Nanobody recognition of a helical site on a putative acetyltransferase

A helical surface that mixes hydrocarbon and polar side chains sets a binder two tasks: it must cover the nonpolar groups closely, and it must leave the polar ones with either water or a hydrogen-bond partner. Here the surface belongs to a putative acetyltransferase from Lactobacillales, and the binder is a 113-residue nanobody. All structures and effects on binding are computed estimates, untested by experiment.

Target sequence: MILTIETLSVQPNQALQTYLSNVDRLEGGFSNPADKSDLLNEHAFIAWLQRMDNHAHGIDLPAGFVNQTLYFFKNDDRYVGIGKLRHRLTPALYVDGGHIAYGGVPHELRGHGIGTDMLHLLLIEAQQLGIQTPRATTTLNNFASQHILQANGFTQVGKNKKHLIFELQKKQQ

Starting nanobody: QVQLQESGGGLVQAGGSLRLSCAASGNSISGLAMGWYRQAPGKEREFVAAILRSGSTYYADSVKGRFTISRDNAKNTVYLQMNSLKPEDTAVYYCASISLLYWGQGTQVTVSS

Predicted structure:
Amino acid sequence: MILTIETLSVQPNQALQTYLSNVDRLEGGFSNPADKSDLLNEHAFIAWLQRMDNHAHGIDLPAGFVNQTLYFFKNDDRYVGIGKLRHRLTPALYVDGGHIAYGGVPHELRGHGIGTDMLHLLLIEAQQLGIQTPRATTTLNNFASQHILQANGFTQVGKNKKHLIFELQKKQQ
Amino acid sequence: QVQLQESGGGLVQAGGSLRLSCAASGNSISGLAMGWYRQAPGKEREFVAAILRSGSTYYADSVKGRFTISRDNAKNTVYLQMNSLKPEDTAVYYCASISLLYWGQGTQVTVSS
Repeated sequence: MILTIETLSVQPNQALQTYLSNVDRLEGGFSNPADKSDLLNEHAFIAWLQRMDNHAHGIDLPAGFVNQTLYFFKNDDRYVGIGKLRHRLTPALYVDGGHIAYGGVPHELRGHGIGTDMLHLLLIEAQQLGIQTPRATTTLNNFASQHILQANGFTQVGKNKKHLIFELQKKQQ
Repeated sequence: QVQLQESGGGLVQAGGSLRLSCAASGNSISGLAMGWYRQAPGKEREFVAAILRSGSTYYADSVKGRFTISRDNAKNTVYLQMNSLKPEDTAVYYCASISLLYWGQGTQVTVSS
């Protein structure tokens, strides 16, 4: 299955709006970045797109936020996943959040390597942002995500009551 | 365990072409996302190109349209076709998995003006 990765565009996009309306039904601990009011109508959705574009550029960041970019994954014309990269970490985000979050794979498409491909694409994006040792978090019971991270060079570096914290180690020659 | 060995580097005039090969041994790389990275003297290592297990390709802006990554899973090999080479492409080129779990030893590419 061939995936394309895209950042948001501040314009009408019914397919994306519909996808986001359903993402709360997805497993793996990924939180929908749009709430119900953001998805209420086209004007609200465009305003939300503008806020997310602003956050990617460090504009109007809420307290405790850092620059962060949303990525959307498509197979042909269908949205099949969402990812987020925080460009840097505060002390709080270092121990609970990390750089990388992804999910939103439709249930019928799970087990086809989409999660692994999304992780790889997000690692390329992180490298382009200068993140050499990215961190990812996953819930304690998300064994599929834990396996994917470990198989791709992440090691567990921490644990709290809700999450395991993984870090990709920089390999020397 | 996977071992990666690059080849095909050398000296080439600006505007010329080179094809790098990355031969893998020890295990198959068909299930891995693979990439090329480069490091010029005095600079940090930078991303050049990637090919995912699906066949999807991704390129750094500085090489887009000039470089092409490909793979031959039957030969357990990844390639980088480099066209329209410029002096700023001079670097040691490394083959690696995108997770950075496996790295090669590198091959020198020198582009003369």

Residues are numbered sequentially along each chain, without an antibody numbering scheme. In the starting model, binder residues F47, A50, Y58 and I98 gather around target I124, while A33, L52 and I98 meet target H120. The binder's Y37 and the backbone of its I98 hydrogen-bond to target Q127. Every substitution is made in the nanobody, on the running best, which is initially this starting design.

1. Introducing S99N+L100H into CDR3 leaves predicted affinity about unchanged. Serine 99 rests against target N152, and asparagine adds a hydrogen bond to it. Leucine 100 only grazes target Q127 and K171, whereas histidine lies against target L168. However, binder Y37 and I98 lose their hydrogen bonds to target Q127, which may cancel the gains. The starting design remains the running best.

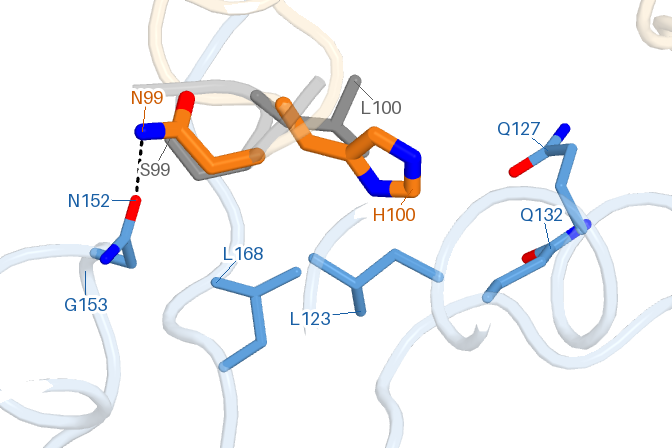
S99N+L100H near target Q127, N152 and L168, with old side chains gray, new ones orange and target residues blue. Here and below, any dashes link polar atoms that lie close in one sampled model; only those that persist from model to model count as bonds in the text.

2. Binding is evaluated for Y58V+S99R, which is predicted to hurt it severely. The pair removes a CDR2 ring that covers target I124 and puts a long, cationic side chain where serine meets target N152. The model finds no reliable bound arrangement, so there are no new contacts to show which substitution is responsible. Neither is retained.

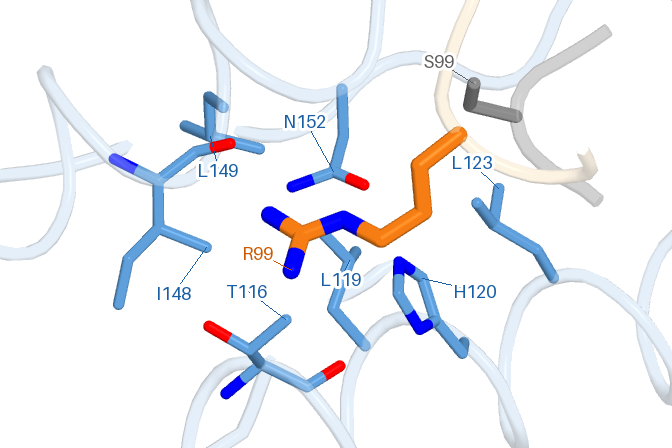
S99R laid onto the earlier design's pose, near target H120, L123 and N152.

3. With Y58L+L101M included, the binder is expected to track the running best closely. Leucine 58 keeps tyrosine's contact with target I124 and also reaches target I5 and L121, while binder S54 gains a hydrogen bond to target D117. In CDR3, methionine 101 loses leucine's backbone hydrogen bond to target K171 and merely brushes that residue and target G153. Gains in one loop plausibly offset losses in the other, and the running best stands.

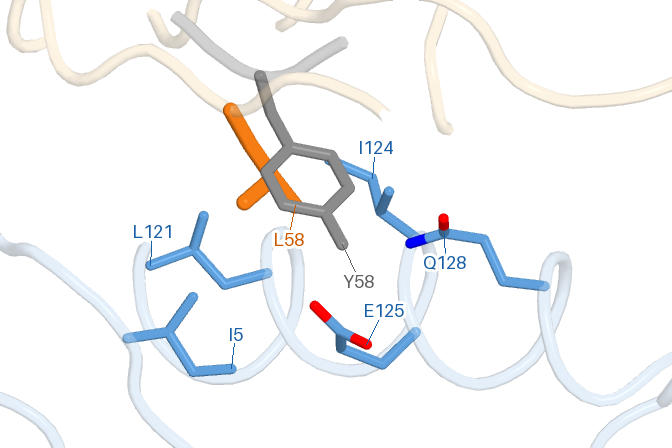
Y58L beside target I5, L121 and I124.

4. The predicted outcome of Y58F+L101F is a less stable complex. Position 58, which lies on target I124, keeps its ring but loses its hydroxyl. Position 101, whose backbone bonds to target K171, acquires a rigid aromatic side chain. Both phenylalanines are hydrophobic, but that alone does not ensure a fit. The binding geometry is too uncertain to locate the fault, and the pair is dropped.

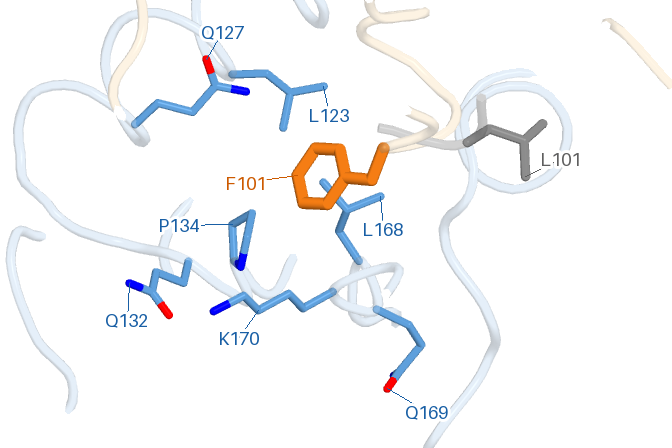
L101F superimposed on the earlier design's pose, near target Q127, P134 and L168.

5. Introducing Y58L+S99V increases predicted affinity. Leucine 58 spans target L121 and I124, where tyrosine meets only I124, and valine 99 preserves the contact with target N152. The hydrogen bond from binder S54 to target D117 appears again, although binder Y37 loses its packing against target Q127. An aliphatic side chain seems to suit the aliphatic patch facing position 58, but the credit belongs to the pair. This design becomes the running best.

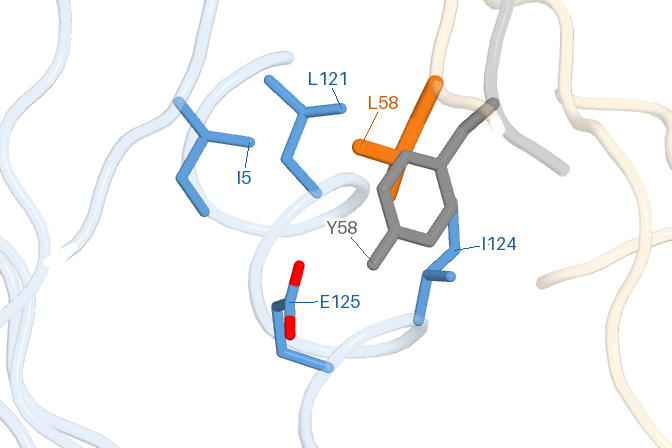
Y58L with target I5, L121, I124 and E125.

6. Binding is modeled for A33I+G55V, which weakens it greatly. Alanine 33 in CDR1 already touches target H120, so isoleucine may overfill the space. Glycine 55 in CDR2 scarcely reaches target I2, but glycine allows loop conformations that valine resists. Either effect could explain why no dependable complex emerges, and the pair is discarded.

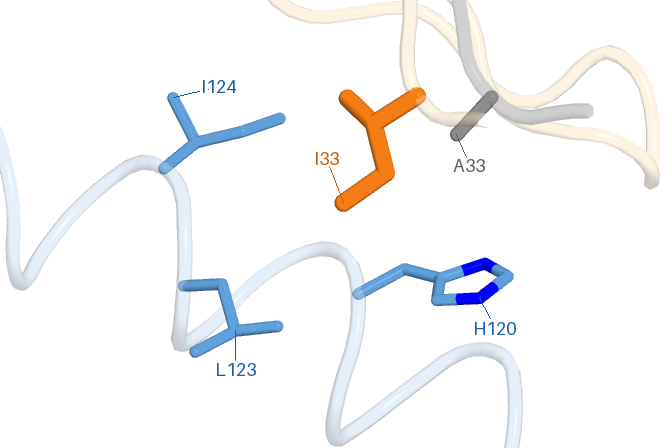
A33I near target H120, L123 and I124.

7. With V99S+L101V included, the binder is expected to fall far short of the running best. The side chains that meet target N152 and K171 both become smaller, and the nanobody cannot be placed with confidence. This sequence differs from design 3 only in having valine instead of methionine at 101, which points to that valine. Its short, β-branched shape may fit poorly beside target K171. The binder keeps V99 and L101.

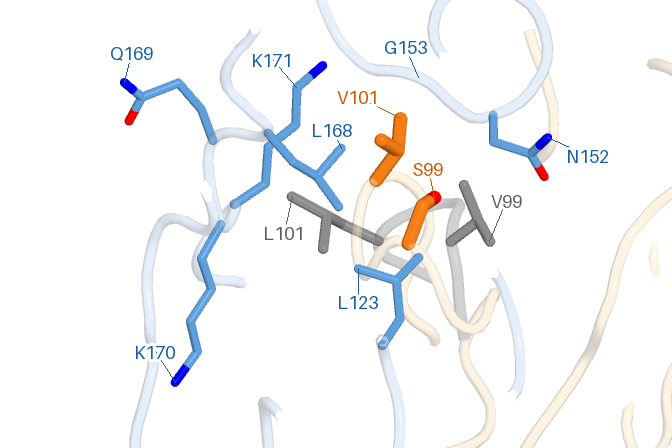
V99S+L101V near target N152, L168 and K171.

8. The computed outcome of A50D+V99N is a strongly destabilized complex, with no well-defined geometry. Alanine 50 sits at the edge of target I124, and valine 99 lies against target N152. Since design 1 accommodates asparagine 99, suspicion falls on aspartate 50, whose charge would be costly to strip of water beside a hydrocarbon. Neither substitution is carried forward.

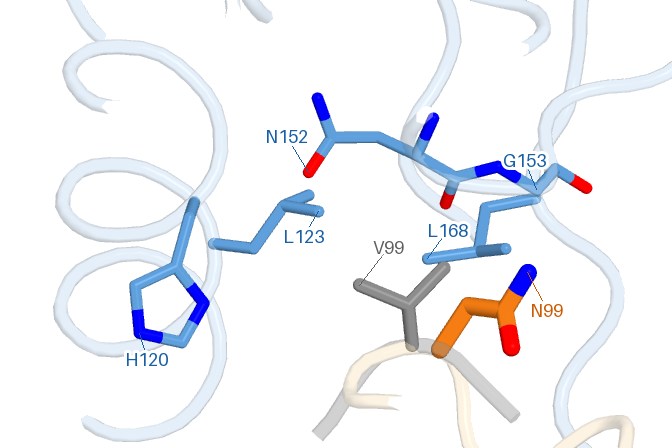
V99N near target H120, L123 and N152.

9. Introducing L58M alone increases predicted affinity. Methionine retains leucine's contacts with target L121 and I124 and extends to target E125. Its longer, flexible side chain probably adapts well to the helix surface while keeping the contact nonpolar. Here the gain can be assigned to a single substitution, and M58 enters the running best.

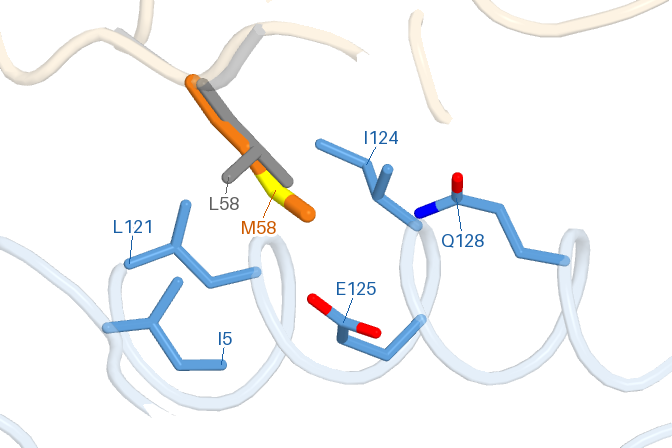
L58M beside target L121, I124 and E125.

10. Binding is evaluated for G31N+M58V, which is predicted to help it. Valine 58 covers target L121 and I124 but gives up target E125, so that extra reach appears dispensable. Position 31 in CDR1 makes no persistent target contact as either glycine or asparagine. The contacts do not explain the gain, and the two effects cannot be separated. The running best now carries N31, V58 and V99.

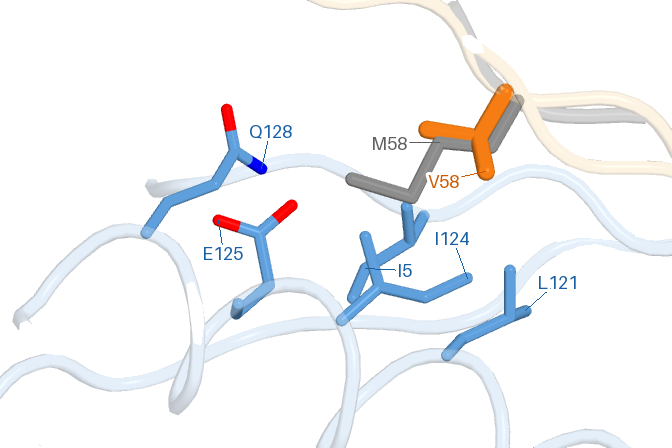
M58V beside target L121, I124 and E125.

11. With L52V+S56W included, the binder is expected to underperform the running best by a wide margin. Leucine 52 lies across target D117, H120 and L121, and serine 56 hydrogen-bonds to the backbone of target L3. Valine has less reach, while tryptophan replaces a small hydroxyl with a bulky ring system. Either could disrupt CDR2 recognition, though no trustworthy structure shows how. Both are set aside.

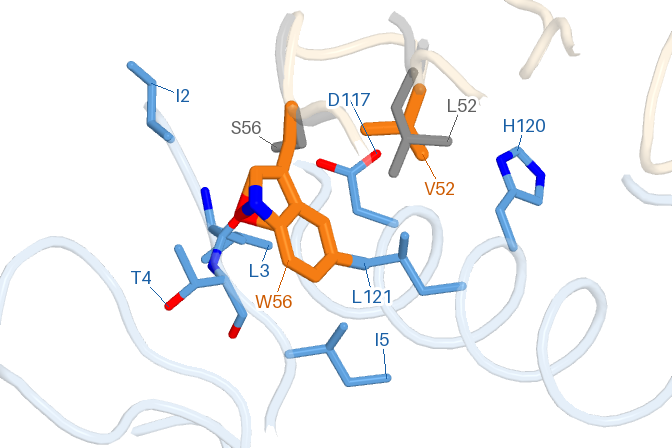
L52V+S56W near target L3, D117, H120 and L121.

12. The predicted outcome of V99Q is a complex of about the same stability. In the running best, valine only skims target H120, L123 and N152. Glutamine hydrogen-bonds to target N152 and rests on target L168, while binder I98 gains contacts with target H120 and L123. The cost of ordering and desolvating a flexible amide may absorb the benefit of these added contacts. V99 stays.

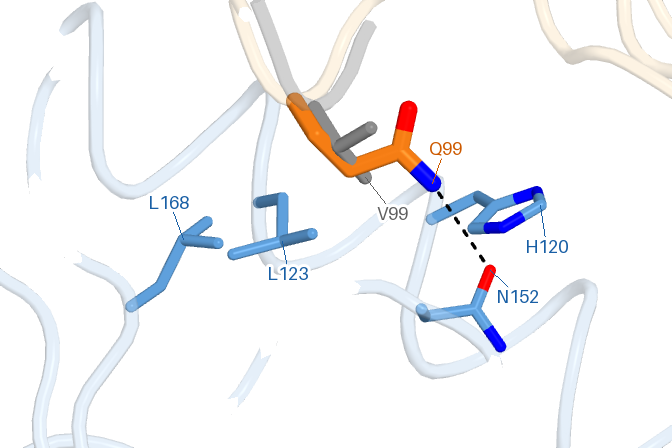
V99Q with target H120, L123, N152 and L168.

13. Introducing S56K+L101P sharply decreases predicted affinity and leaves the binding mode unresolved. Lysine removes the serine hydroxyl at the position that bonds to the backbone of target L3. Proline replaces the leucine lying against target K171, eliminating a backbone NH and constraining CDR3. Either change could be damaging, and the running best is unaltered.

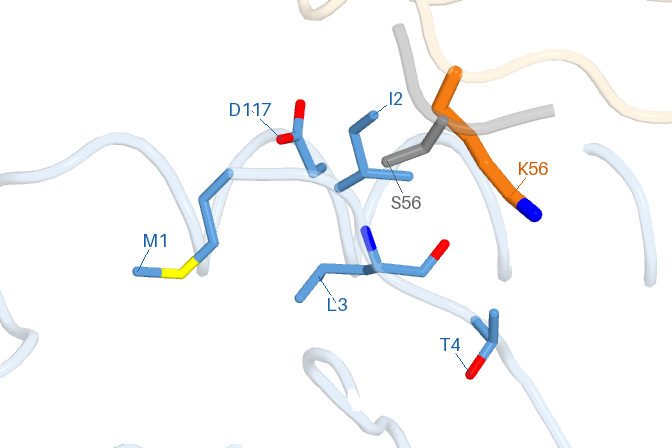
S56K near target I2, L3 and D117.

14. Binding is modeled for S54N, which impairs it severely. Serine 54 hydrogen-bonds to target D117, and with asparagine there is no convincing bound structure. An amide can also donate a hydrogen bond, but it is larger and holds its donor farther from the backbone. This single substitution suggests that the site depends on serine's size and geometry as well as its polarity. S54 is retained.

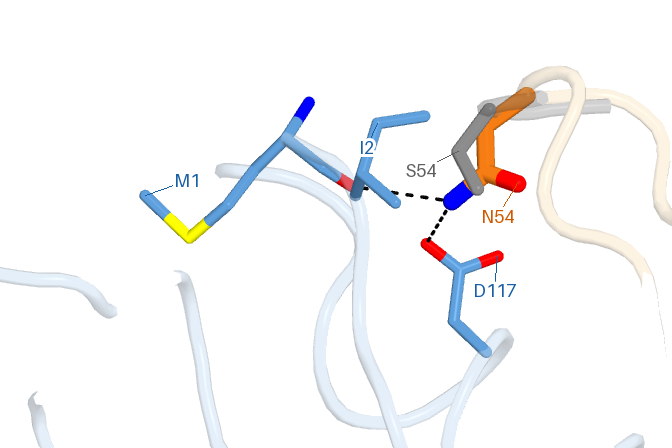
S54N with target M1, I2 and D117.

15. With A33Y+V58F included, the binder is expected to trail far behind the running best. Aromatic rings replace compact side chains at two points on the helix: alanine against target H120, and valine against target L121 and I124. Crowding is a reasonable inference, consistent with designs 4 and 6, but the new contacts are uncertain and neither substitution is tested alone. The pair is not adopted.

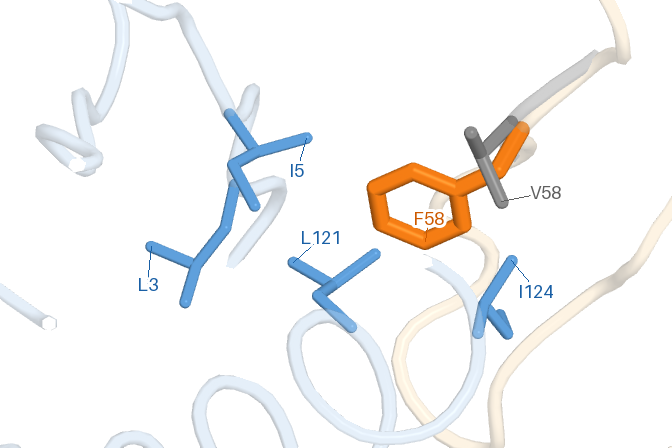
V58F laid onto the earlier design's pose, near target L3, I5, L121 and I124.

16. The computed outcome of L52F+S56Y is a much less stable complex, again without a reliable structure. Phenylalanine may not reproduce leucine's fit over target D117, H120 and L121. Tyrosine keeps a hydroxyl at 56 but probably holds it too far out to bond to the backbone of target L3. As in design 11, the two positions change together, so their effects are inseparable. Neither substitution is kept.

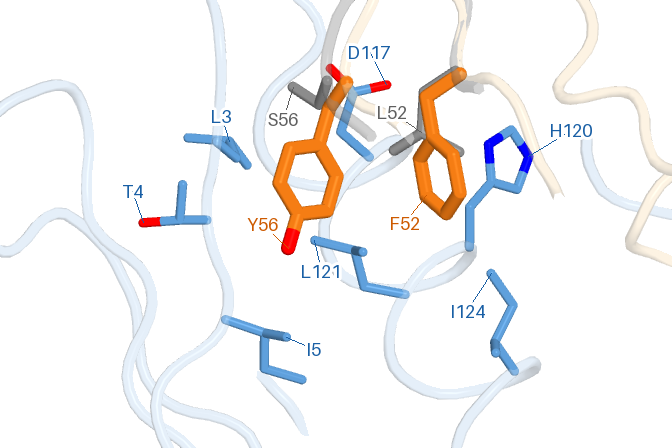
L52F+S56Y near target L3, D117, H120 and L121.

The overall best is design 10, which differs from the start by G31N+Y58V+S99V. It is predicted to bind far better than the starting nanobody, and its interface is modeled with confidence.

Final nanobody: QVQLQESGGGLVQAGGSLRLSCAASGNSISNLAMGWYRQAPGKEREFVAAILRSGSTVYADSVKGRFTISRDNAKNTVYLQMNSLKPEDTAVYYCASIVLLYWGQGTQVTVSS

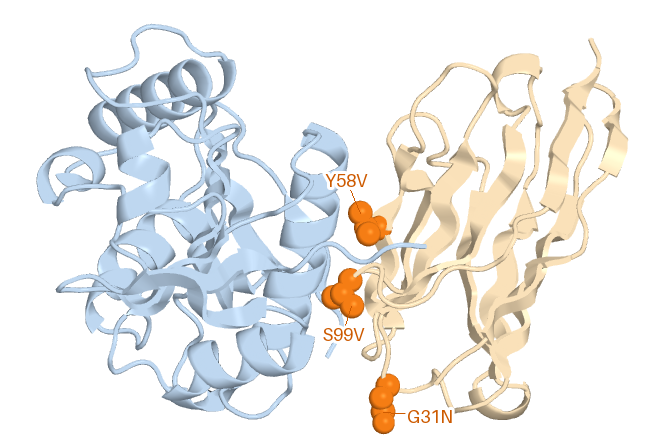
The whole final complex, with the target pale blue, the binder pale orange and the side chains from G31N+Y58V+S99V as orange spheres.

For this target, the predictions favor close nonpolar coverage of the helix bearing H120, L121 and I124. Binder A33, F47, L52, V58 and I98 supply it. Position 58 does best with a nonaromatic hydrophobic residue: leucine, methionine and valine each appear in an improved design, with valine accompanied by N31.

Around this core, the models favor serine at binder positions 54 and 56, bonded to target D117 and the backbone of target L3, with the clearer evidence for S54. Binder Y37 and the I98 backbone bond to target Q127, while binder L101 and W103 rest against target K171 and Q173. The roles of binder Y37, F47, I98 and W103 are inferred from contacts alone, since none is varied. Position 99 accepts valine or a neutral polar residue, and an added hydrogen bond there brings no clear predicted gain.

The predictions disfavor asparagine at binder position 54. On the weaker evidence of paired substitutions, they also caution against bulk at 33 and 56, replacement of L52 or G55, aspartate at 50, phenylalanine at 58, arginine at 99, and valine, proline or phenylalanine at 101.